# Nanobody substitutions against a DksA/TraR zinc finger protein

The target is a zinc finger DksA/TraR C4-type domain-containing protein from Candidatus Moranbacteria.

Target sequence: MINQEFLERMQSNLNFRKKSKMNIMKKGGDQALSHSYQDIRRIDFALMRMKQKQYGLCTNCGCIIEEARLEIIPETPFCSDCAKAIECH

Starting nanobody, numbered sequentially along the chain: QVQLVETGGGLVQPGGSLRLSCAASGFTISSYLMGWARQVPGKGLEWVSYINKNGNTFYQDSVKGRFTISRDNAKSTVYLQMNSLKPEDTAVYYCATIGVSKDSGYPELSWGQGTQVTVSS

The predicted pose of the binder on its target:
């Protein structure tokens, strides 16, 4: 189970990054908009999972995602083992 | 290669219904998270619904009770049944899946060209 202090830090990270990507979209051209949409989509998915109290749980297996992995990839919906399995397919 | 093709959009009056389909190829949808997002004119993208490999579903609050996501693994197709449609549901709807980049291990989105849904009198 992800503790509340860690969850709040990850949420702040994601919100900050989303704000930054939205500012880039206001200034960039069509190709920059496409890249920023990809980033914002991933961030919004993670934020939606926080609202559902599902953040930090792997969508594939239901196991708790390693905190070290979330530090590196805050928006990942997969634990290490499931991410490796998906890569192989 | 991964391909997602959305169909079923169109013009419908408020209170009406539409069923969106997403035909997937190049991967086994039963092993992946599948979902729907929409681009509302003048606003950013928002996630509408997703279904994970175990069949668990999520819906954003504004569509809960009106929209139903489902999956037919044999046909490699994901559906979004949209009932009681409102003008604010007007958007381009995109089917998506989340994979993992082999190079970085980062989540990698694949999505189609989208299908227009217009709810208007």
């Amino acid at each position: 189970m992800i503790n509340q202090e860690f969850l709040e830090r990850m949420q702040s990270n994601l919100n900050f990054r989303k704000k930054s990507k939205m500012n880039i979209m206001k200034k960039g051209g069509d190709q920059a908009l496409s890249h920023s949409y990809q980033d914002i989509r991933r961030i919004d998915f993670a934020l939606m999972r926080m609202k559902q109290k599902q953040y930090g749980l792997c969508t594939n297996c239901g196991c708790i995602i390693e905190e070290a992995r979330l530090e590196i990839i805050p928006e990942t919906p997969f634990c290490s083992d499931c991410a490796k399995a998906i890569e192989c397919h | 290669q991964v391909q997602l093709v959305e169909t079923g959009g169109g013009l419908v009056q408020p209170g009406g219904s539409l069923r969106l389909s997403c035909a997937a190829s190049g991967f086994t949808i039963s092993s992946y998270l599948m979902g729907w997002a929409r681009q509302v004119p003048g606003k950013g993208l928002e996630w509408v619904s997703y279904i994970n490999k175990n069949g668990n579903t999520f819906y954003q609050d504004s569509v809960k009770g009106r929209f139903t996501i489902s999956r037919d693994n044999a046909k490699s197709t994901v559906y979004l049944q949209m009932n009681s449609l409102k003008p604010e549901d007007t958007a381009v709807y995109y089917c998506a899946t989340i994979g993992v980049s082999k190079d970085s291990g980062y989540p990698e989105l694949s999505w189609g060209q989208g299908t227009q849904v217009t709810v208007s009198s």

All structures and binding effects here are computed rather than measured, and they may be mistaken.

## CDR1, CDR2 and the start of CDR3

With S31T+I98L, the binder's predicted hold on the target loosens. In the starting sequence, Ser31 in CDR1 only grazes target Asn60, while Ile98 in CDR3 rests against target Phe45 and Phe78. Leucine is just as hydrophobic but branches differently, which might spoil that fit. The variant cannot be placed reliably on the target, however, and neither substitution can be singled out.

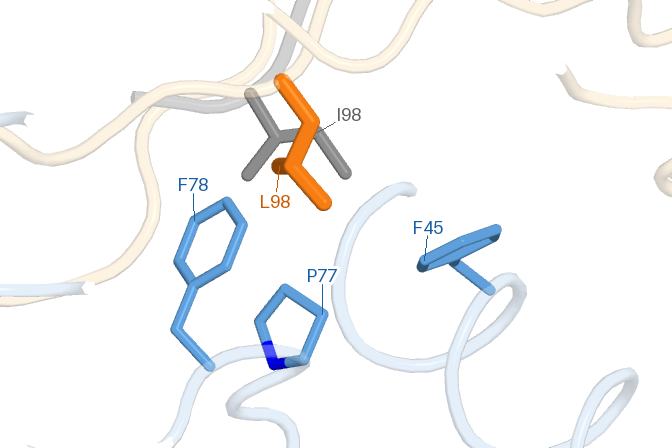
I98L near target Phe45, Pro77 and Phe78, with the old side chain gray, the new one orange and target residues blue. Throughout, dashed lines are the polar contacts of just the one model drawn; the description keeps to bonds found in a majority of the models.

Introduce N52Y and what you get is a steep decline in predicted binding. Asn52 in CDR2 hydrogen-bonds to the backbone of target Thr59. No dependable pose emerges for the variant, but a long aromatic side chain probably cannot replace a small amide so close to the target's main chain.

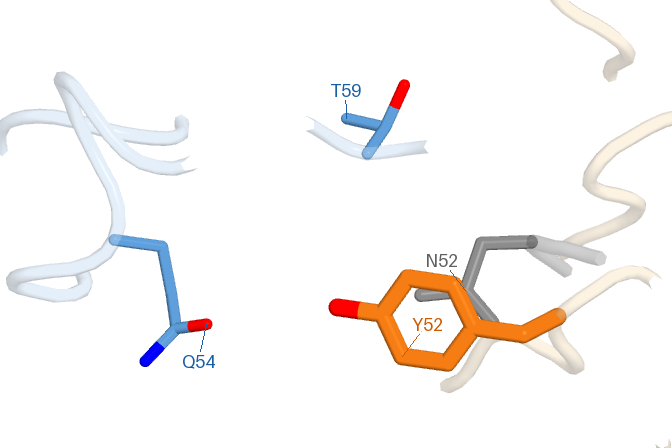
N52Y beside target Gln54 and Thr59.

Carrying G99A, the modelled complex appears less stable than the parent sequence's, which is still the starting one. Gly99 in CDR3 lies at the fringe of target Phe78 and Ile86. Alanine adds only a methyl group, and with its binding pose uncertain, the contacts offer no explanation.

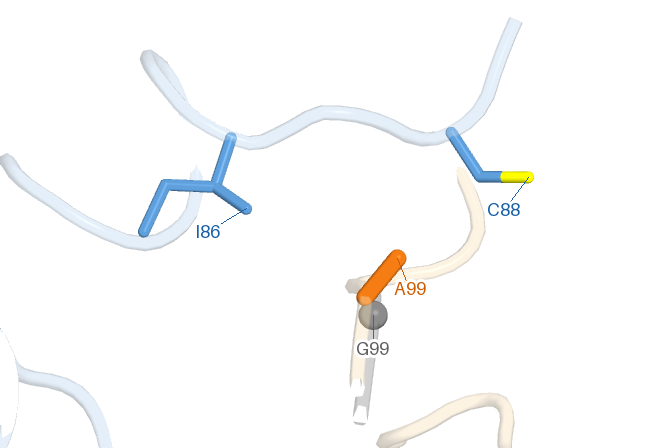
G99A near target Ile86 and Cys88.

## Binder positions 53, 109 and 33

Versus the parent sequence, K53N+L109F is predicted to bind better. In CDR2, Lys53 leans on target Asn60, which the shorter Asn53 only brushes. In CDR3, Leu109 meets target Arg41 and Arg42, whereas Phe109 meets Arg42 and Phe45. A phenyl ring suits both an arginine's flat surface and another aromatic ring, though this step cannot divide the credit. Both substitutions enter the parent sequence.

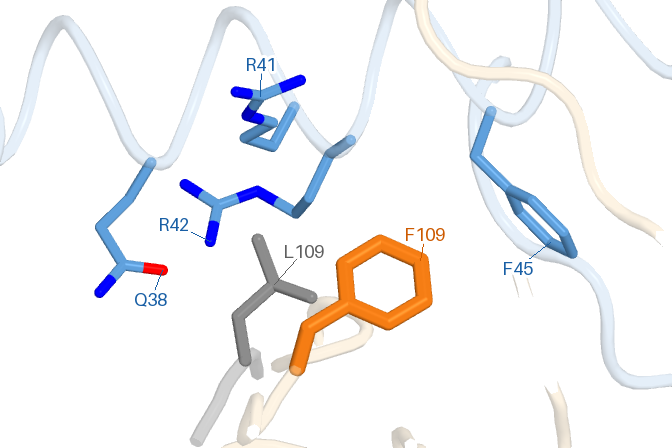
L109F among target Gln38, Arg41, Arg42 and Phe45.

Predicted binding after F109V deteriorates. Valine keeps target Phe45 but trades Arg42 for Arg41. Binder Tyr50 also loses Phe45, and new framework contacts with target Met48 and Gln52 do not compensate. Valine is probably too small to cover the surface the ring does, so Phe109 stays.

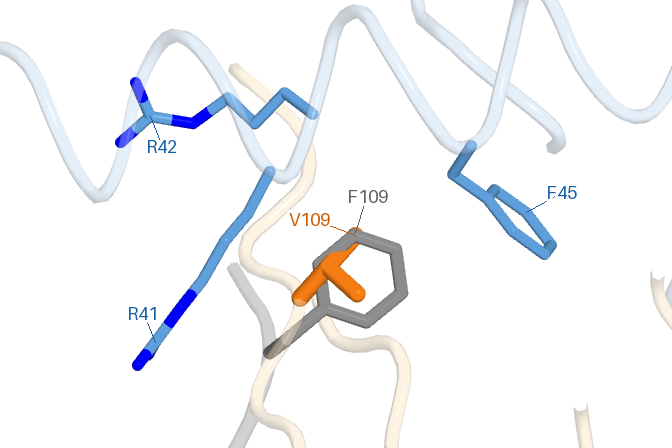
F109V with target Arg41, Arg42 and Phe45.

With L33V, the modelled hold on the target weakens. Binder Leu33 in CDR1 sits against target Thr59, while valine touches Asn60 and Phe78 instead. Finding new neighbours does not guarantee a good fit, and leucine's reach toward Thr59 may matter more.

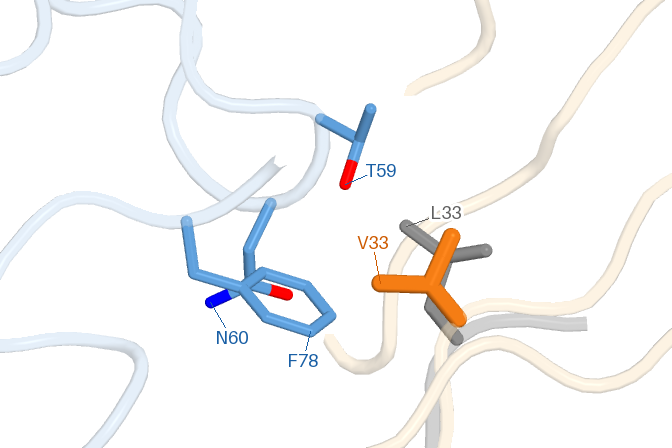
L33V near target Thr59, Asn60 and Phe78.

Introduce L33Y+K102R and predicted binding declines. The pair replaces binder Leu33, against target Thr59, and CDR3's Lys102, which only skims target Glu87. Arginine preserves the charge, while tyrosine adds bulk that could crowd the site. The variant has no trustworthy pose, so either change may be responsible, and neither is kept.

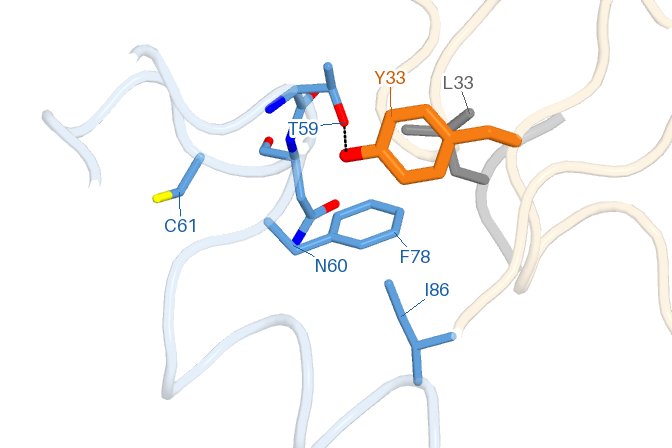
L33Y amid target Thr59, Asn60, Cys61, Phe78 and Ile86.

## Along CDR3

Carrying P107Y, the complex is predicted to be less stable than with the parent sequence. Pro107 hydrogen-bonds through its backbone to target Arg42 and nestles against the loop formed by target Glu75, Thr76 and Pro77. Where tyrosine would settle is unclear, leaving the cause unresolved.

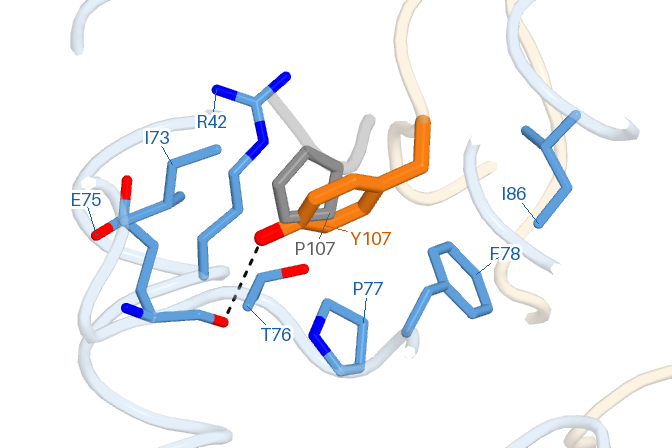
P107Y near target Arg42 and the stretch from Ile73 to Phe78.

Compared with the parent sequence, P107W is expected to bind better. Tryptophan preserves the backbone bond to target Arg42 and the contacts with Glu75 and Pro77. It gives up Thr76, but now lies against Arg42 and reaches Phe78. Binder Glu108 gains target Gln38, while binder Val100 loses Phe78 and Ala83. Given the tyrosine result, aromaticity alone is not enough, and the broad indole's particular shape probably matters. Trp107 is carried forward.

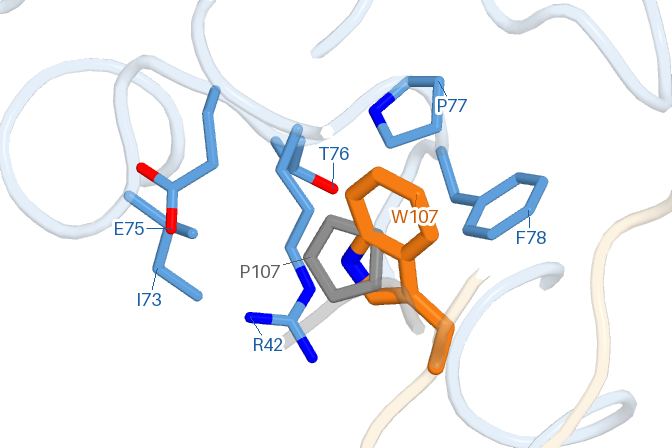
P107W with target Arg42, Glu75, Pro77 and Phe78.

Computed binding after E108D worsens. Glu108 hydrogen-bonds to target His35 and rests on Gln38. Aspartate has the same charge but is one carbon shorter, and it makes only glancing contact with target Gln38 and Arg42. The likely lesson is that an acidic group needs enough reach to meet its partner.

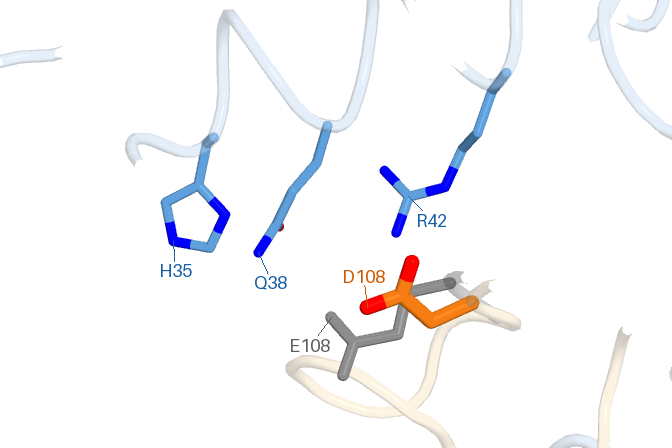
E108D near target His35, Gln38 and Arg42.

With G99S, the predicted hold on the target tightens greatly. Neither glycine nor serine makes a lasting target contact in this background. Elsewhere, binder Tyr106 gains target Glu87, and binder Leu45 loses target Leu33. Serine's hydroxyl might help shape CDR3 in a way that alanine, tried in an earlier background, cannot, but the contacts do not establish this. Ser99 joins the parent sequence.

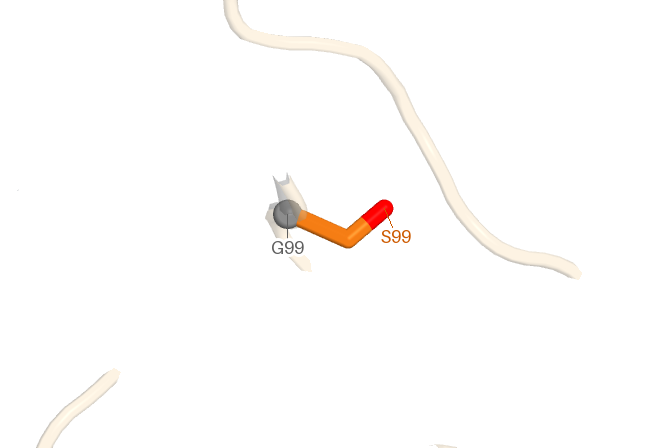
G99S, with no target residue near enough to be drawn.

## CDR2 and the flanks of CDR3

Introduce Y50S and what you get is a sharp fall in predicted binding. Tyr50 in CDR2 spans Phe45, Met48 and Arg49 on a target helix and hydrogen-bonds to Arg49. Serine retains a hydroxyl but engages none of them. The binder shifts, and its framework Trp47 loses a hydrogen bond to the backbone of target Arg41. The tyrosine ring appears to anchor this face.

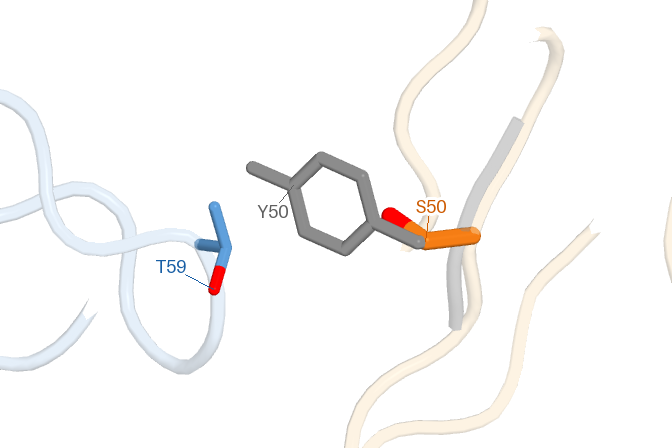
Y50S near target Thr59, with the old binder laid onto the new pose.

Carrying Y59E, the modelled complex appears about as stable as before. Binder position 59, in CDR2, hydrogen-bonds to target Gln52 through its backbone, and glutamate does so just as tyrosine does. That plausibly explains why so different a side chain is tolerated. The parent sequence keeps Tyr59.

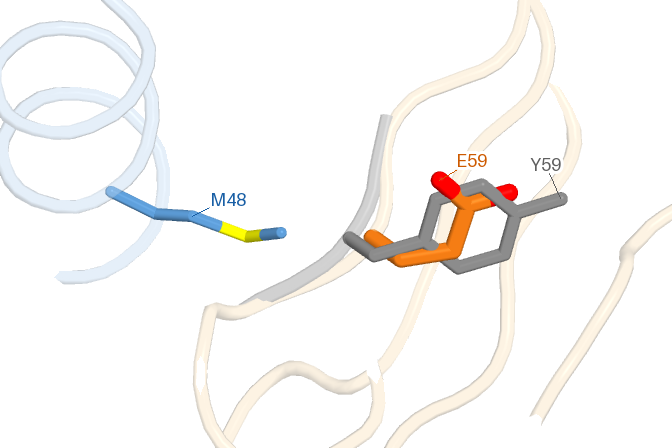
Y59E near target Met48.

Versus the parent sequence, F109Y is predicted to bind far worse. Phe109 now touches target Arg41, Arg42 and Phe45, and its backbone hydrogen-bonds to Gln38. Tyrosine retains only Arg42 and Phe45. Binder Trp47 also loses its Arg41 bond and its contact with Asp44, and binder Tyr50 loses Met48. The site seems to accommodate the ring but not the extra hydroxyl.

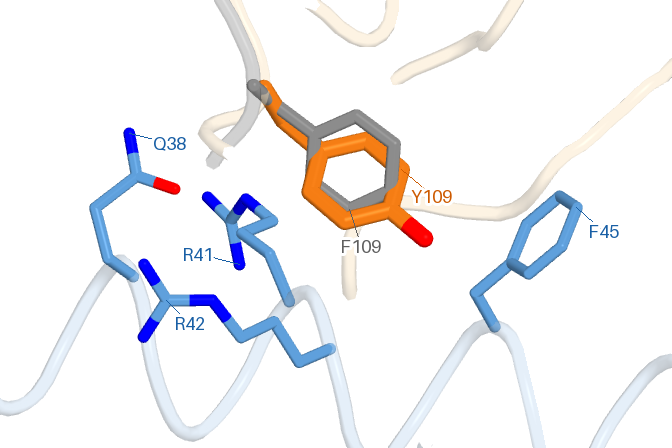
F109Y among target Gln38, Arg41, Arg42 and Phe45.

Predicted binding after F58K deteriorates severely. Both phenylalanine and lysine at this CDR2 position touch target Gln54, so the direct contact explains little. Binder Trp47 again loses its bond to target Arg41. The ring may support the surrounding binder surface, or a positive charge may be unwelcome near this arginine-rich helix.

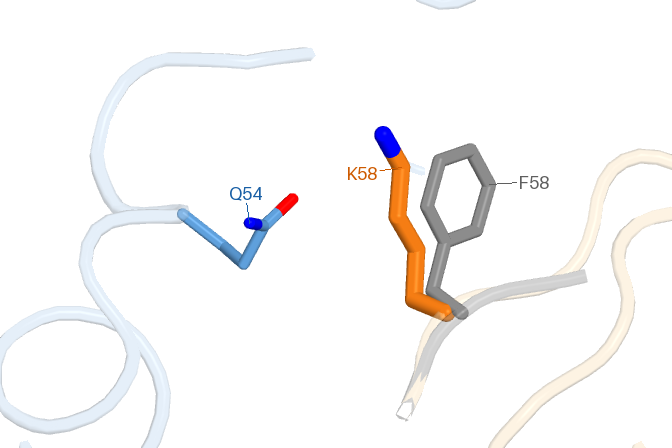
F58K beside target Gln54, with the old binder laid onto the new pose.

With N53R+I98V, the expected hold on the target slackens. In the current parent sequence, Asn53 both touches and hydrogen-bonds to target Asn60. Arginine keeps the contact but loses that bond, forming a main-chain bond with target Thr59 instead. Val98 meets target Phe78 as isoleucine does, with one carbon fewer. Either the exchanged bond or the smaller side chain could account for the loss.

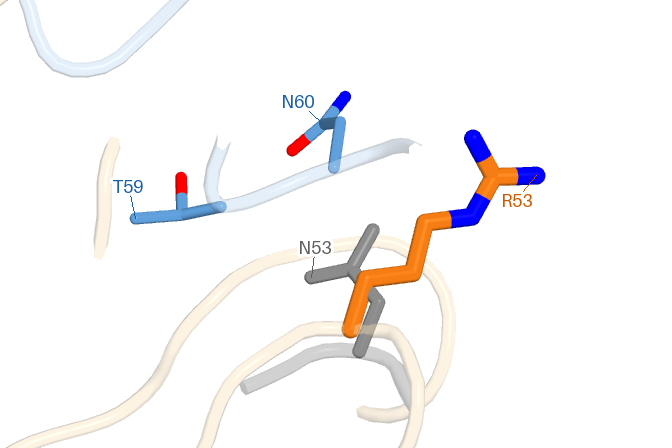
N53R with target Thr59 and Asn60.

Introduce W107P, restoring the original residue, and predicted binding drops steeply. Proline keeps the backbone bond and contacts with target Arg42 and Pro77, and picks up Glu75 and Thr76, but does not reach Phase78's ring as tryptophan does. Binder Val100 takes up Phe78 instead, while hydrogen bonds from binder Trp47, Lys64 and Tyr106 to target Arg41, Gln52 and Glu75 disappear. Tryptophan thus appears valuable with either glycine or serine at binder position 99.

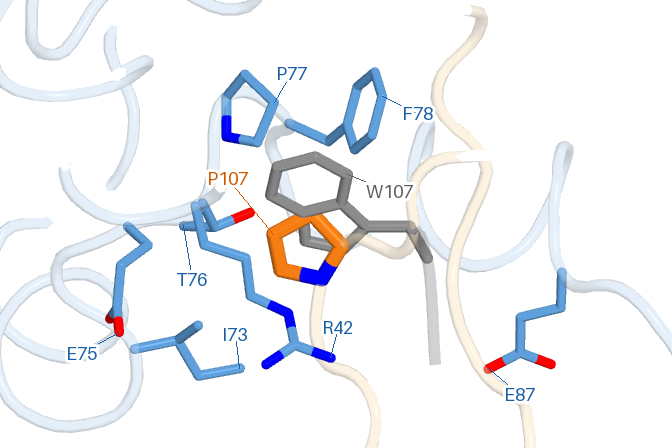
W107P near target Arg42, the stretch from Ile73 to Phe78, and Glu87.

Carrying Y59M+F109Q, the computed complex appears far less stable than with the parent sequence. Met59 loses the backbone bond to target Gln52. Gln109 keeps target Arg41 and Phe45 and hydrogen-bonds through its backbone to Gln38 and Arg41, but lets go of Arg42. The pose moves, bringing binder Tyr32 onto target Thr59 and breaking binder Trp47's bond to Arg41. Earlier steps make the loss of Phe109 the likelier cause, although methionine's effect is not isolated.

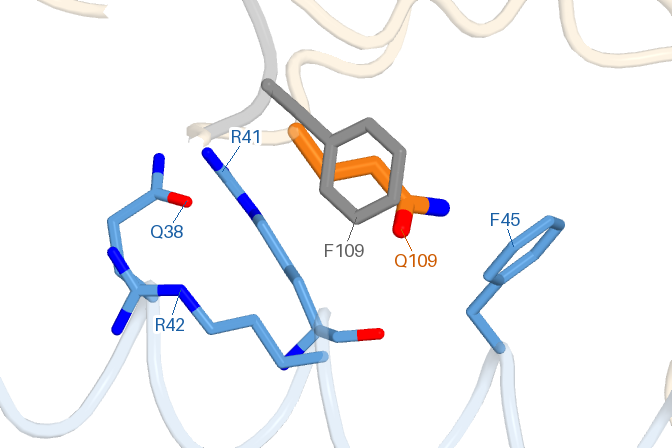
F109Q with target Gln38, Arg41, Arg42 and Phe45.

Against the parent sequence, Y50D is predicted to bind much worse. Aspartate might in principle pair with target Arg49, but it holds none of tyrosine's contacts with Phe45, Met48 or Arg49. The binder again shifts, and its Leu45 and Trp47 lose their respective contact and hydrogen bond with target Arg41. As with serine, a short polar side chain seems unable to replace the ring.

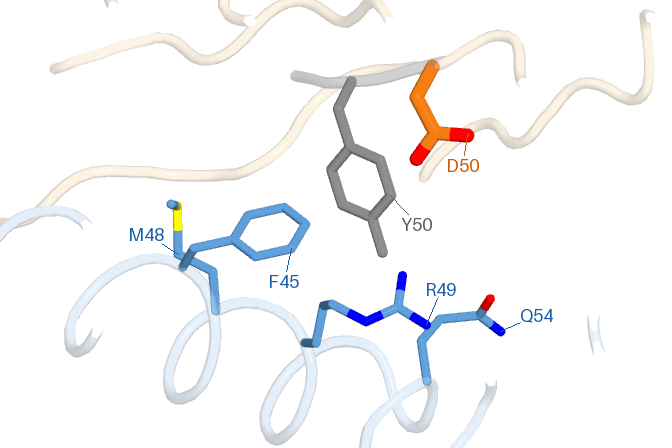
Y50D near target Phe45, Met48, Arg49 and Gln54.

## The whole interface

The best design combines K53N, G99S, P107W and L109F. It is predicted to bind far better than the starting nanobody, with a confidently modelled interface.

Final sequence: QVQLVETGGGLVQPGGSLRLSCAASGFTISSYLMGWARQVPGKGLEWVSYINNNGNTFYQDSVKGRFTISRDNAKSTVYLQMNSLKPEDTAVYYCATISVSKDSGYWEFSWGQGTQVTVSS

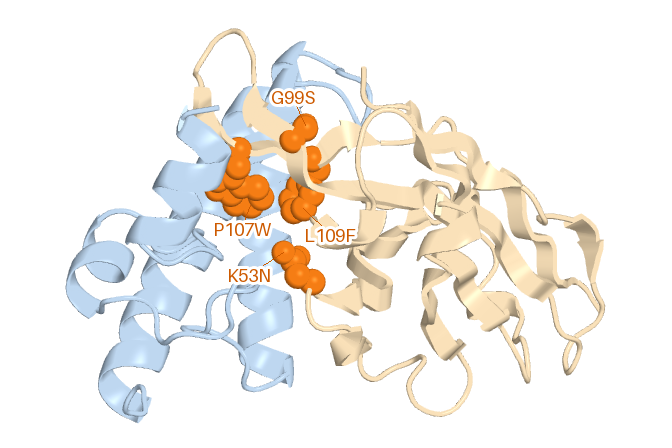
The final complex, with the target pale blue, the binder pale orange and side chains that differ from the start as orange spheres.

The predictions favor aromatic side chains along the target helix from Arg41 to Arg49. Binder Tyr50 covers Phe45, Met48 and Arg49, Phe109 meets Arg41, Arg42 and Phe45, and Trp107 links Arg42 to Pro77 and Phe78. Binder Trp47 is never substituted, but its hydrogen bond to the Arg41 backbone vanishes in many of the poorest variants, making it a useful sign of a well-seated binder.

Around this core, the models prefer binder Glu108 for its reach to target His35, binder Leu33 against target Thr59, Asn52 beside that same residue, and Phe58 by target Gln54. They also favor serine at binder position 99, apparently for an indirect effect. Support for binder Asn53 and Ile98 comes only from paired substitutions, while position 59 tolerates glutamate with its backbone bond intact.

The predictions argue against short polar residues at binder position 50, lysine at 58, valine at 33 or 109, alanine at 99, aspartate at 108, proline at 107, and tyrosine at 52, 107 or 109. This target appears to want rings of a specific shape at each site, with polar groups just long enough to reach their partners.